The target is a DUF5659 domain-containing protein from Bacillaceae.

Target sequence: MSEYQQFLEERDLVDYYIQKGFQIKTITENLSGAYVLFEKKDSNDEKETETETIHILTPAARKYFSVRLIQQQNRQS

Starting antibody Fv, numbered sequentially along each chain: VH: EVQLVQSGAEVKKPGSSVKVSCKASGYTSSEIAMHWVRQAPGQGLEWIGEINLLLLKPKYNQKFKDRATLTVDKSTSTAYMELSSLRSEDTAVYYCARDILVSPDGIEIVWGQGTLVTVSS VL: DIQMTQSPSSVSASVGDRVTITCKASQSVSNNLAWYQQKPGKSPKLLIYKANNLQSGVPSRFSDSGSGTDFTLTISSLQPEDFATYFCQQYYKTPYTFGGGTKVEIK

A model of the two together, with the target as the first chain:
């Protein structure tokens, strides 16, 4: 799989979870990439909070993710 | 253009299993998840589960967790839903449906034609 | 599980009528709500996603209002091709759940 095709898949995962109502909760970076935790807050029951984690490897997807994170922070501020 | 073609109707006895296939044709770069939904005759729709096509990670409605298995064969672009320990109340049309991202904020959902599974003695 | 209560279960209407269908969730689903149309013997067809976003190719006579727990699908001027069953669906929290459906019949 090409790096460009991998970027497209990683971008699509980010967009998909955002469209499903998840928010970016935490980012853990290491030598193998960035692990992004998405969380869907349930205002009625925190025990039922849904989470998803994706692993972003491509530099282009990490840039794309950063743009989406800034958009999220702007809506929250 | 994406089309989902499901396997044909099946008649099963109680206690047996069924495996419904859903083959994707056409080209797209933005396929994320395949859902499985059923509809009993004259009834509403019931979500069985989904499988993320990029992560190969299933999620199940708890009602079906012990009986349903969702898998994907990427080499043939075919998703499968297997339901075991069949009962008469499992008689339904089973649909696959695929999420396709058409923009950062837009989604399209493509449905298969449905597969009738009849469970009778 | 989030229960979706849809009303009415059926409505008899004439071409040109305004039809209103309501969908109530047992808890907030934010704006993660979709509306589907289904004709006999056919698979569902997506009309509206994210509560107020009209799917490409769907006529502008279809609209949604509401958020959180209370949603309304409106068909502003019913056409012959609109006689079908309509379902709401929440996709906020798994398991995703559907309303019981509203059958729109010719009067």
């Amino acid at each position: 799989m090409s790096e460009y095709q991998q970027f497209l898949e990683e971008r699509d995962l980010v967009d998909y979870y955002i469209q499903k109502g998840f928010q970016i909760k935490t980012i853990t970076e290491n030598l193998s990439g960035a692990y992004v935790l998405f969380e869907k807050k349930d205002s009625n029951d925190e025990k039922e909070t849904e989470t998803e984690t994706i692993h972003i490897l491509t530099p282009a997807a990490r840039k794309y993710f950063s743009v989406r994170l800034i958009q999220q922070q702007n809506r929250q501020s | 253009e994406v089309q989902l073609v499901q396997s044909g109707a099946e008649v099963k006895k109680p206690g047996s299993s069924v495996k419904v296939s859903c083959k994707a044709s056409g080209y797209t770069s933005s396929e994320i998840a395949m859902h499985w939904v059923r509809q009993a005759p004259g009834q509403g729709l019931e979500w069985i589960g989904e499988i993320n096509l990029l992560l190969l990670k299933p999620k199940y409605n708890q009602k079906f967790k012990d009986r349903a298995t969702l898998t994907v064969d990427k080499s043939t672009s075919t998703a499968y839903m297997e339901l075991s320990s069949l009962r008469s109340e499992d008689t339904a049309v089973y649909y696959c449906a695929r999420d396709i991202l058409v923009s950062p904020d837009g989604i399209e959902i493509v449905w298969g034609q449905g597969t009738l599974v009849t469970v009778s003695s | 599980d989030i229960q979706m209560t849809q009303s009415p279960s059926s409505v008899s209407a004439s071409v040109g009528d305004r039809v209103t269908i309501t969908c109530k969730a047992s808890q907030s689903v934010s704006n993660n709500l979709a509306w589907y149309q289904q004709k006999p013997g056919k698979s569902p067809k997506l009309l509206i996603y994210k509560a107020n976003n009209l799917q490409s190719g769907v006529p502008s006579r279809f609209s949604d209002s509401g958020s959180g727990t209370d949603f309304t699908l409106t068909i502003s001027s019913l056409q012959p091709e609109d006689f079908a069953t309509y379902f709401c669906q929440q996709y906020y929290k798994t398991p995703y759940t559907f309303g019981g459906g509203t059958k729109v019949e010719i009067k």

All structures and binding outcomes here are computational predictions, not measurements.

## Round 1

What heavy-chain Asp99 to Asn, heavy-chain Ser103 to Arg and light-chain Tyr96 to Leu do to predicted binding is weaken it relative to the starting design, which remains the reference. Originally, Asp99 hydrogen-bonds to and rests against target Tyr16, the Ser103 backbone bonds to target Gln19, and Tyr96 grazes target Lys20. The variant cannot be placed reliably on the target, so the loss is unexplained.

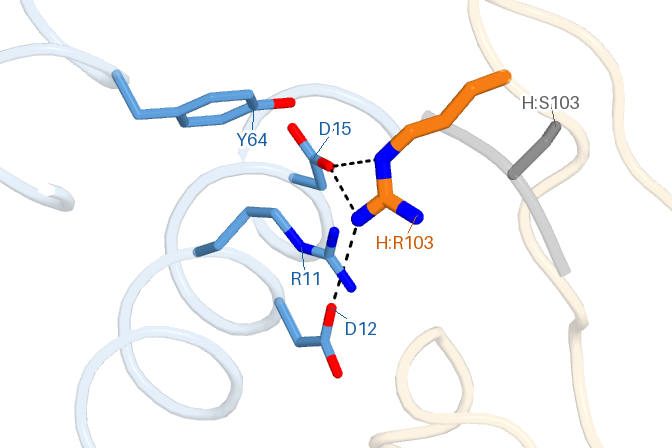
Heavy-chain Ser103 to Arg, with the old side chain in gray, the new one in orange, and target Arg11, Asp12, Asp15 and Tyr64 in blue. These views use one predicted model apiece and draw its polar contacts as dashes; the text goes by what most predictions agree on, which may be fewer bonds.

## Round 2

Per the model, heavy-chain Ile32 to Trp with light-chain Lys93 to Trp probably leaves recognition of the target intact. Trp32 lies against target Asp12 and Tyr16, as isoleucine does. Trp93 trades salt bridges with target Asp42 and Glu48 for packing against Lys40, Lys41, Asp42 and Glu50, so its broad ring may offset the lost charge pairing. Neither mutation is kept.

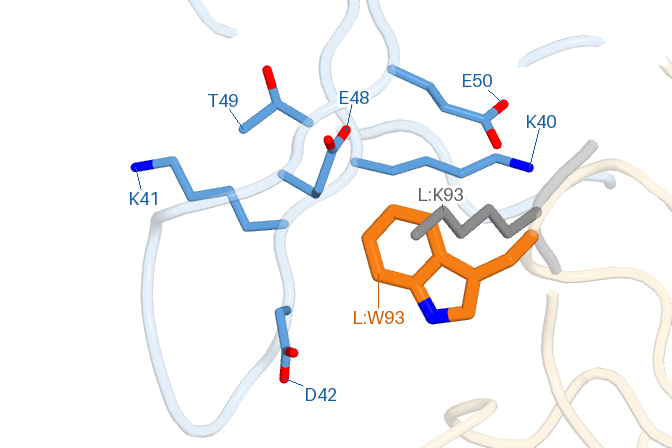
Light-chain Lys93 to Trp, with target Lys40, Lys41, Asp42, Glu48 and Glu50.

## Round 3

The variant combining heavy-chain Gly106 to Arg with light-chain Lys50 to Gln and Lys93 to Arg is predicted to bind more strongly than the reference. Arg93 loses the salt bridge to target Asp42 but keeps that to Glu48 and adds a hydrogen bond to its backbone, consistent with arginine's extra donors. Arg106 and Gln50 only brush target Gln19, replacing a backbone hydrogen bond and packing, respectively. Elsewhere, the light-chain Tyr91 backbone gains a bond to target Lys40. No single mutation can be credited, and all three enter the new reference.

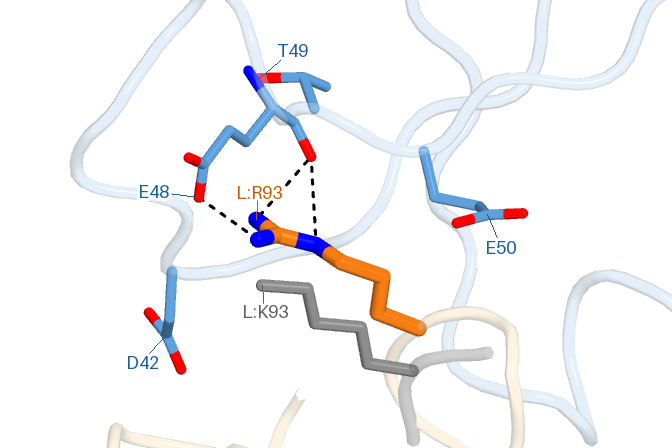
Light-chain Lys93 to Arg, with target Asp42, Glu48, Thr49 and Glu50.

## Round 4

For the binder carrying heavy-chain Leu101 to Ile, computed association with the target is disfavored relative to the reference. Leucine lies against Asp12 and Asp15 on the target helix, whereas isoleucine meets Tyr16 instead. Branching nearer the backbone may fit this surface less well, and Leu101 stays.

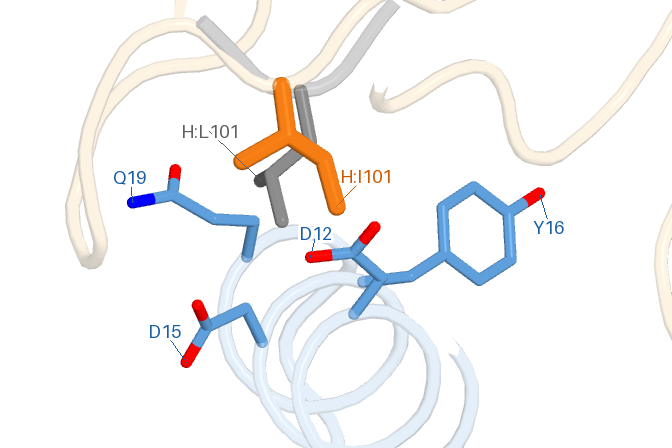
Heavy-chain Leu101 to Ile, with target Asp12, Asp15, Tyr16 and Gln19.

## Round 5

The heavy-chain Lys59 to Asn variant is expected to lose much of its affinity. Lys59 forms salt bridges with target Glu50 and Glu52, while the shorter, neutral asparagine makes no lasting contact. The light-chain Tyr91 bond to target Lys40 also disappears. This acidic patch appears to need a positive charge with enough reach, and Lys59 is retained.

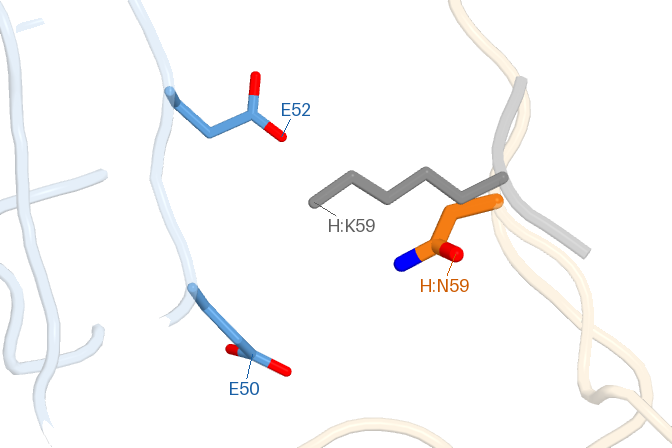
Heavy-chain Lys59 to Asn, with target Glu50 and Glu52.

## Round 6

The effect of heavy-chain Asp99 to Glu with light-chain Asn32 to Tyr and Arg93 to Ser is to weaken predicted binding. Glu99 preserves the contacts with target Tyr16 and the salt bridge to Lys20. Tyr32 replaces a hydrogen bond to the target Lys20 backbone with packing against Lys20 and Gly21, and Ser93 gives up every contact with target Glu48. The light-chain changes therefore seem the likelier cause. The reference stands.

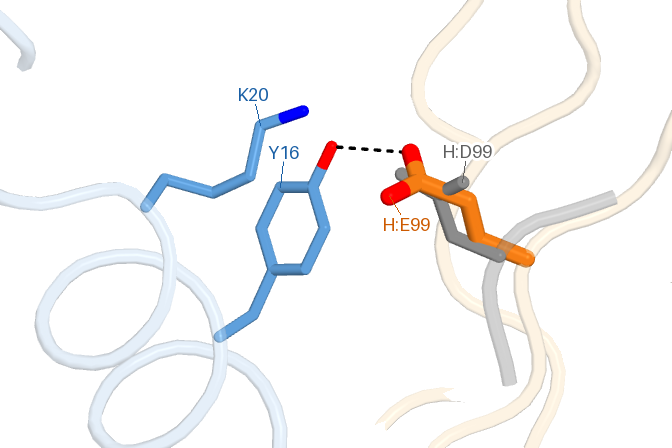
Heavy-chain Asp99 to Glu, with target Tyr16 and Lys20.

## Round 7

Per the model, heavy-chain Ile109 to Val probably enhances recognition of the target. Neither side chain at this CDR-H3 position contacts the target consistently, so the effect is presumably indirect. Light-chain Asn32 and Tyr49 gain hydrogen bonds to target Lys40 and Gln19, respectively, while the heavy-chain Pro104 backbone loses its bond to Gln19. Val109 joins the reference.

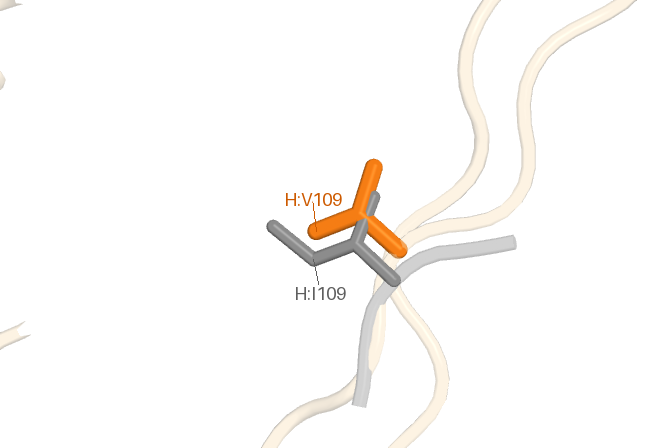
Heavy-chain Ile109 to Val, with no target residue near enough to draw.

## Round 8

With light-chain Asn32 to Asp, Tyr91 to Arg and Tyr92 to Arg, the variant is predicted to bind far less strongly than the reference. Asp32 forms a salt bridge with target Lys40, but Arg91 loses the tyrosine's packing against target Lys20 and its backbone bond to Lys40. Arg92 puts a positive charge beside Lys40 and drops the bonds to the target Asp42 and Ser43 backbones. Heavy-chain Lys59 and Asp99 also lose salt bridges. Repulsion near the target lysines and lost aromatic packing plausibly contribute, and the variant is discarded.

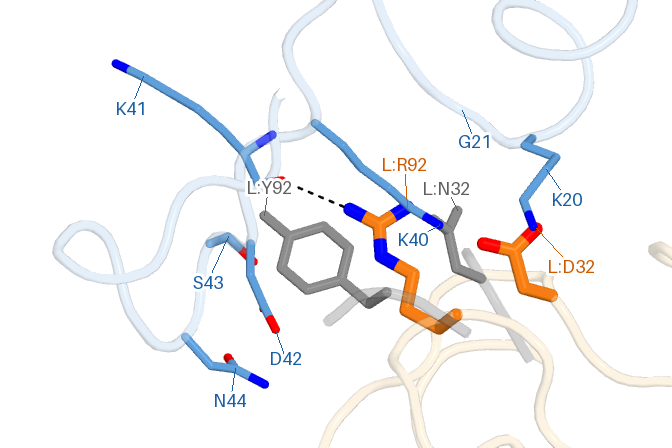
Light-chain Tyr92 to Arg and Asn32 to Asp, with target Lys20, Lys40, Lys41, Asp42 and Ser43.

## Round 9

For the binder carrying heavy-chain Ala33 to Thr and light-chain Ser30 to Gly, modelled association is on par with the reference. Thr33 turns a marginal contact with target Tyr16 into a hydrogen bond, while Gly30 forfeits serine's bond to target Asp42. The gain and loss may cancel, and neither mutation is carried forward.

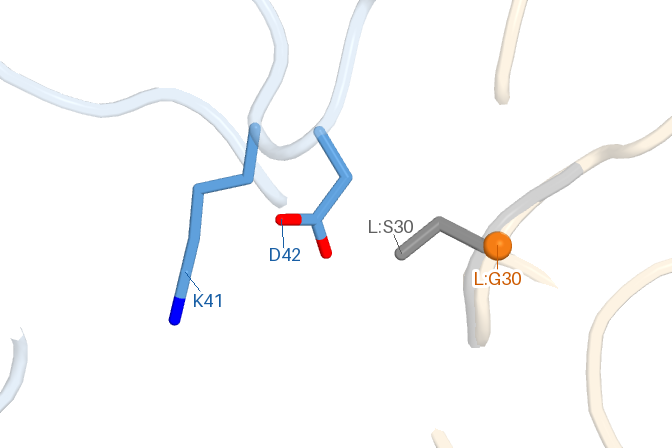
Light-chain Ser30 to Gly, with target Lys41 and Asp42.

## Round 10

The variant with heavy-chain Leu53 to Ile and light-chain Asn32 to Phe and Arg93 to Ser is expected to lose affinity sharply. Position 53 has no stable target contact either way. Phe32 rests against target Lys20 and Gly21 instead of hydrogen-bonding to Lys40, and Ser93 loses the salt bridge to target Glu48. As in round 6, an aromatic at 32 accompanies serine at 93, so their costs cannot be separated. The reference is unchanged.

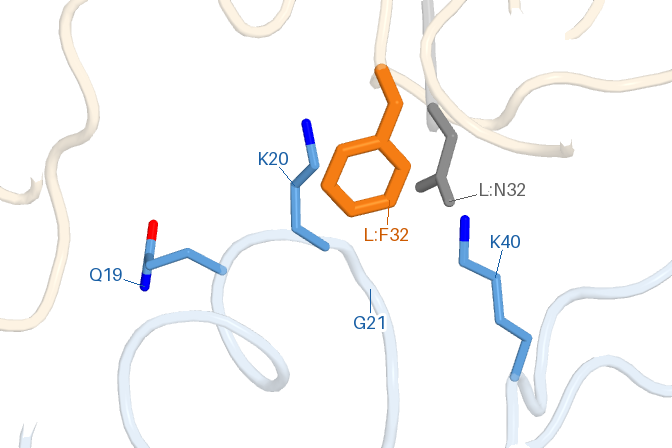
Light-chain Asn32 to Phe, with target Gln19, Lys20, Gly21 and Lys40.

## Round 11

Together, heavy-chain Lys57 to Arg and light-chain Tyr92 to Asn and Arg93 to Lys leave predicted binding about as it is. Arg57 keeps the salt bridge to target Glu52 and adds a bond to the Thr53 backbone. Asn92 loses the hydrogen bonds to the target loop from Lys41 to Ser43, and Lys93 only skims target Glu48 and Glu50. The contacts do not readily explain why these losses are tolerated. None of the mutations is kept.

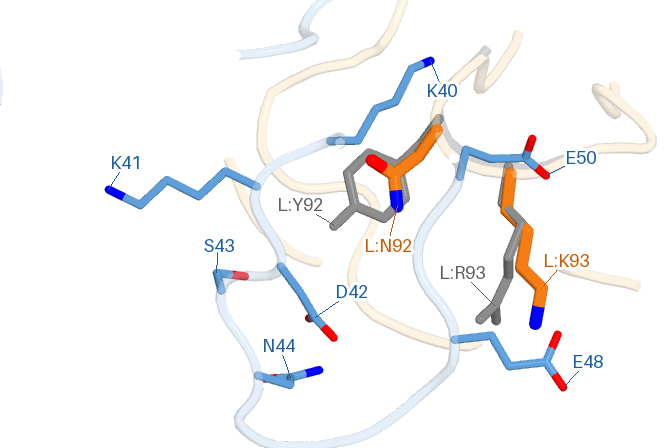
Light-chain Tyr92 to Asn and Arg93 to Lys, with target Lys40 through Asn44, Glu48 and Glu50.

## Round 12

Per the model, light-chain Asn32 to Asp alone probably preserves recognition of the target. Its hydrogen bond to target Lys40 becomes a salt bridge, whose benefit may be offset by the cost of stripping water from a charge. This points to the arginines as the likelier source of the loss in round 8. Asn32 stays.

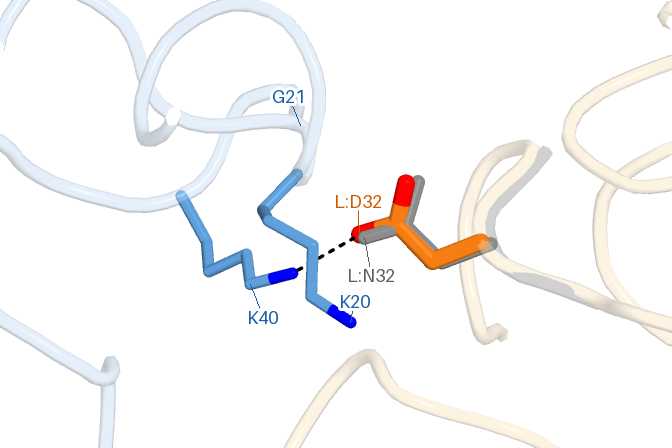
Light-chain Asn32 to Asp, with target Lys20, Gly21 and Lys40.

## Round 13

The variant with heavy-chain Met34 to Thr and Pro58 to Thr is predicted to bind more strongly than the reference. Neither position engages the target steadily, before or after. However, heavy-chain Leu55 gains packing against target Tyr17 and Ile54, and heavy-chain Lys57 bonds to the target Thr53 backbone, while heavy-chain Ile32 leaves target Asp12. The pair may let CDR-H2 settle more snugly, and both enter the reference.

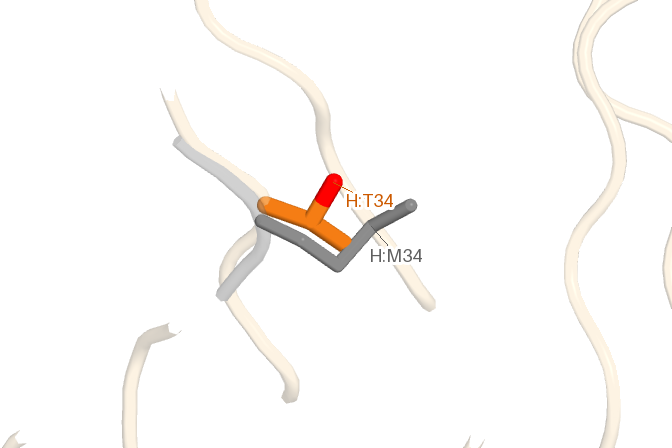
Heavy-chain Met34 to Thr, with no target residue near enough to draw.

## Round 14

For the binder carrying heavy-chain Leu101 to Val and Ile107 to Met with light-chain Tyr91 to Gln, computed association roughly matches the reference. Val101 shifts from target Asp12 and Asp15 to Tyr16. Met107 still covers target Tyr16 and Lys20, and Gln91 loses packing against Lys20 but keeps the backbone bond to target Lys40. New CDR-H3 backbone bonds to target Gln19 may compensate for the losses. The variant is not adopted.

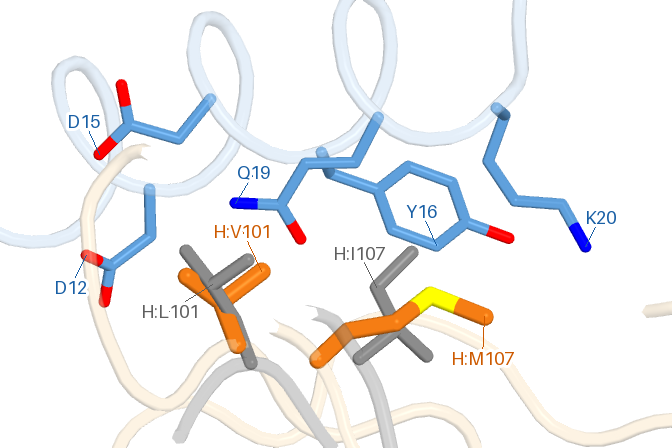
Heavy-chain Ile107 to Met and Leu101 to Val, with target Asp12, Asp15, Tyr16, Gln19 and Lys20.

## Round 15

The heavy-chain Arg106 to Ser variant is expected to keep the affinity of the reference. Both residues make only glancing contact with target Gln19, suggesting that this arginine side chain contributes little. Arg106 remains.

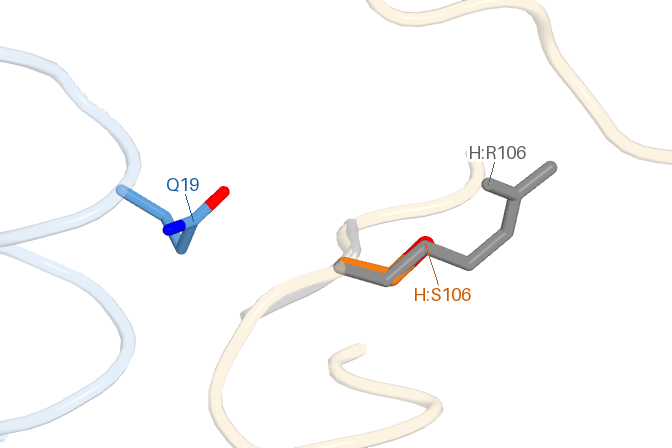
Heavy-chain Arg106 to Ser, with target Gln19.

## Round 16

What heavy-chain Ile107 to Lys does to predicted binding is weaken it greatly. Isoleucine sits against target Tyr16, Gln19 and Lys20, whereas lysine offers only a backbone bond to Gln19. Target Lys20 switches its salt bridge from heavy-chain Asp99 to heavy-chain Glu50. Since methionine is tolerated in the round 14 combination, the likely problem is replacing nonpolar packing with a positive charge near Lys20. Ile107 is retained.

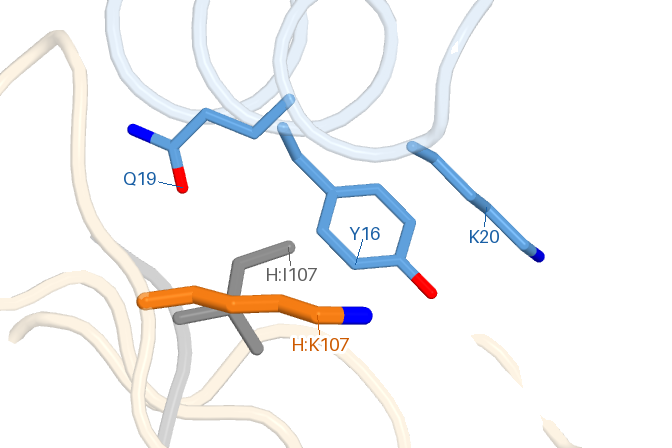
Heavy-chain Ile107 to Lys, with target Tyr16, Gln19 and Lys20.

## Round 17

Per the model, heavy-chain Ile32 to Met probably leaves recognition intact. Methionine extends the packing from target Tyr16 to Asp12 and Leu13, while heavy-chain Lys57 loses its bond to target Thr53. As with tryptophan in round 2, a different hydrophobic side chain seems to fit without net benefit. Ile32 stays.

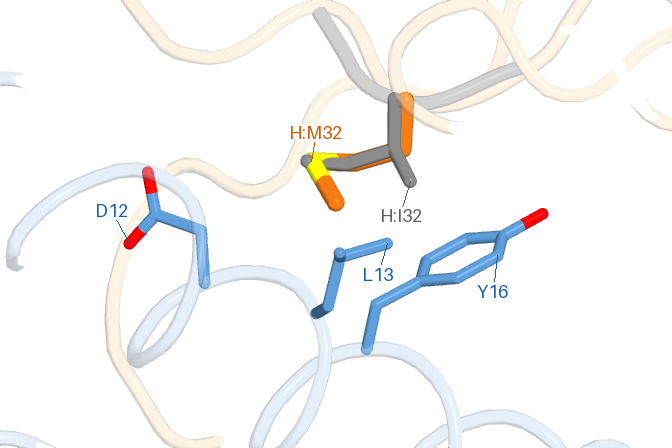
Heavy-chain Ile32 to Met, with target Asp12, Leu13 and Tyr16.

## Final design

The best design is the round 13 reference, predicted to bind far more strongly than the start. It carries heavy-chain Met34 to Thr, Pro58 to Thr, Gly106 to Arg and Ile109 to Val, with light-chain Lys50 to Gln and Lys93 to Arg. Its interface is modelled with confidence.

Final sequence: VH: EVQLVQSGAEVKKPGSSVKVSCKASGYTSSEIATHWVRQAPGQGLEWIGEINLLLLKTKYNQKFKDRATLTVDKSTSTAYMELSSLRSEDTAVYYCARDILVSPDRIEVVWGQGTLVTVSS VL: DIQMTQSPSSVSASVGDRVTITCKASQSVSNNLAWYQQKPGKSPKLLIYQANNLQSGVPSRFSDSGSGTDFTLTISSLQPEDFATYFCQQYYRTPYTFGGGTKVEIK

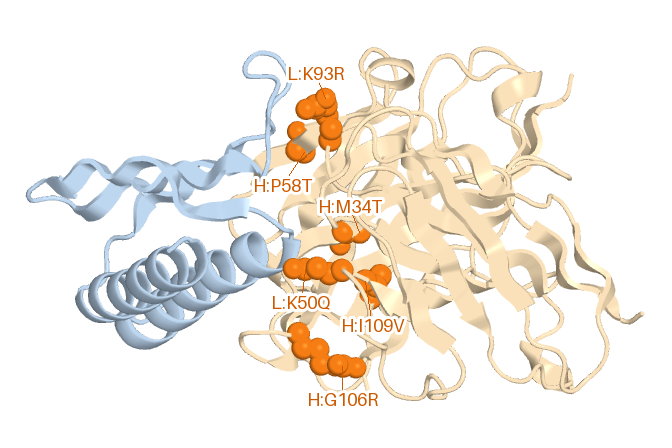
The final complex, with the target in pale blue, the binder in pale orange and the mutated side chains as orange spheres.

## What the predictions favor

Along the target helix from Glu9 to Lys20, the predictions favor nonpolar packing by heavy-chain Ile32, Leu54, Leu55, Leu101 and Ile107, with heavy-chain Asp99 engaging target Tyr16 and Lys20. At target Glu48, Glu50 and Glu52, they favor long, positive side chains, namely heavy-chain Lys59 and, less certainly, light-chain Arg93. Around target Lys40, they favor Asn or Asp at light-chain 32 and uncharged residues at light-chain 91 and 92, both tyrosines in the final design. Changes just outside the contact surface can also improve predicted binding.

The predictions argue most clearly against removing the charge at heavy-chain 59, placing lysine at heavy-chain 107 or substituting isoleucine at heavy-chain 101. From combined mutations only, they also disfavor arginines at light-chain 91 and 92, and an aromatic at light-chain 32 paired with serine at 93.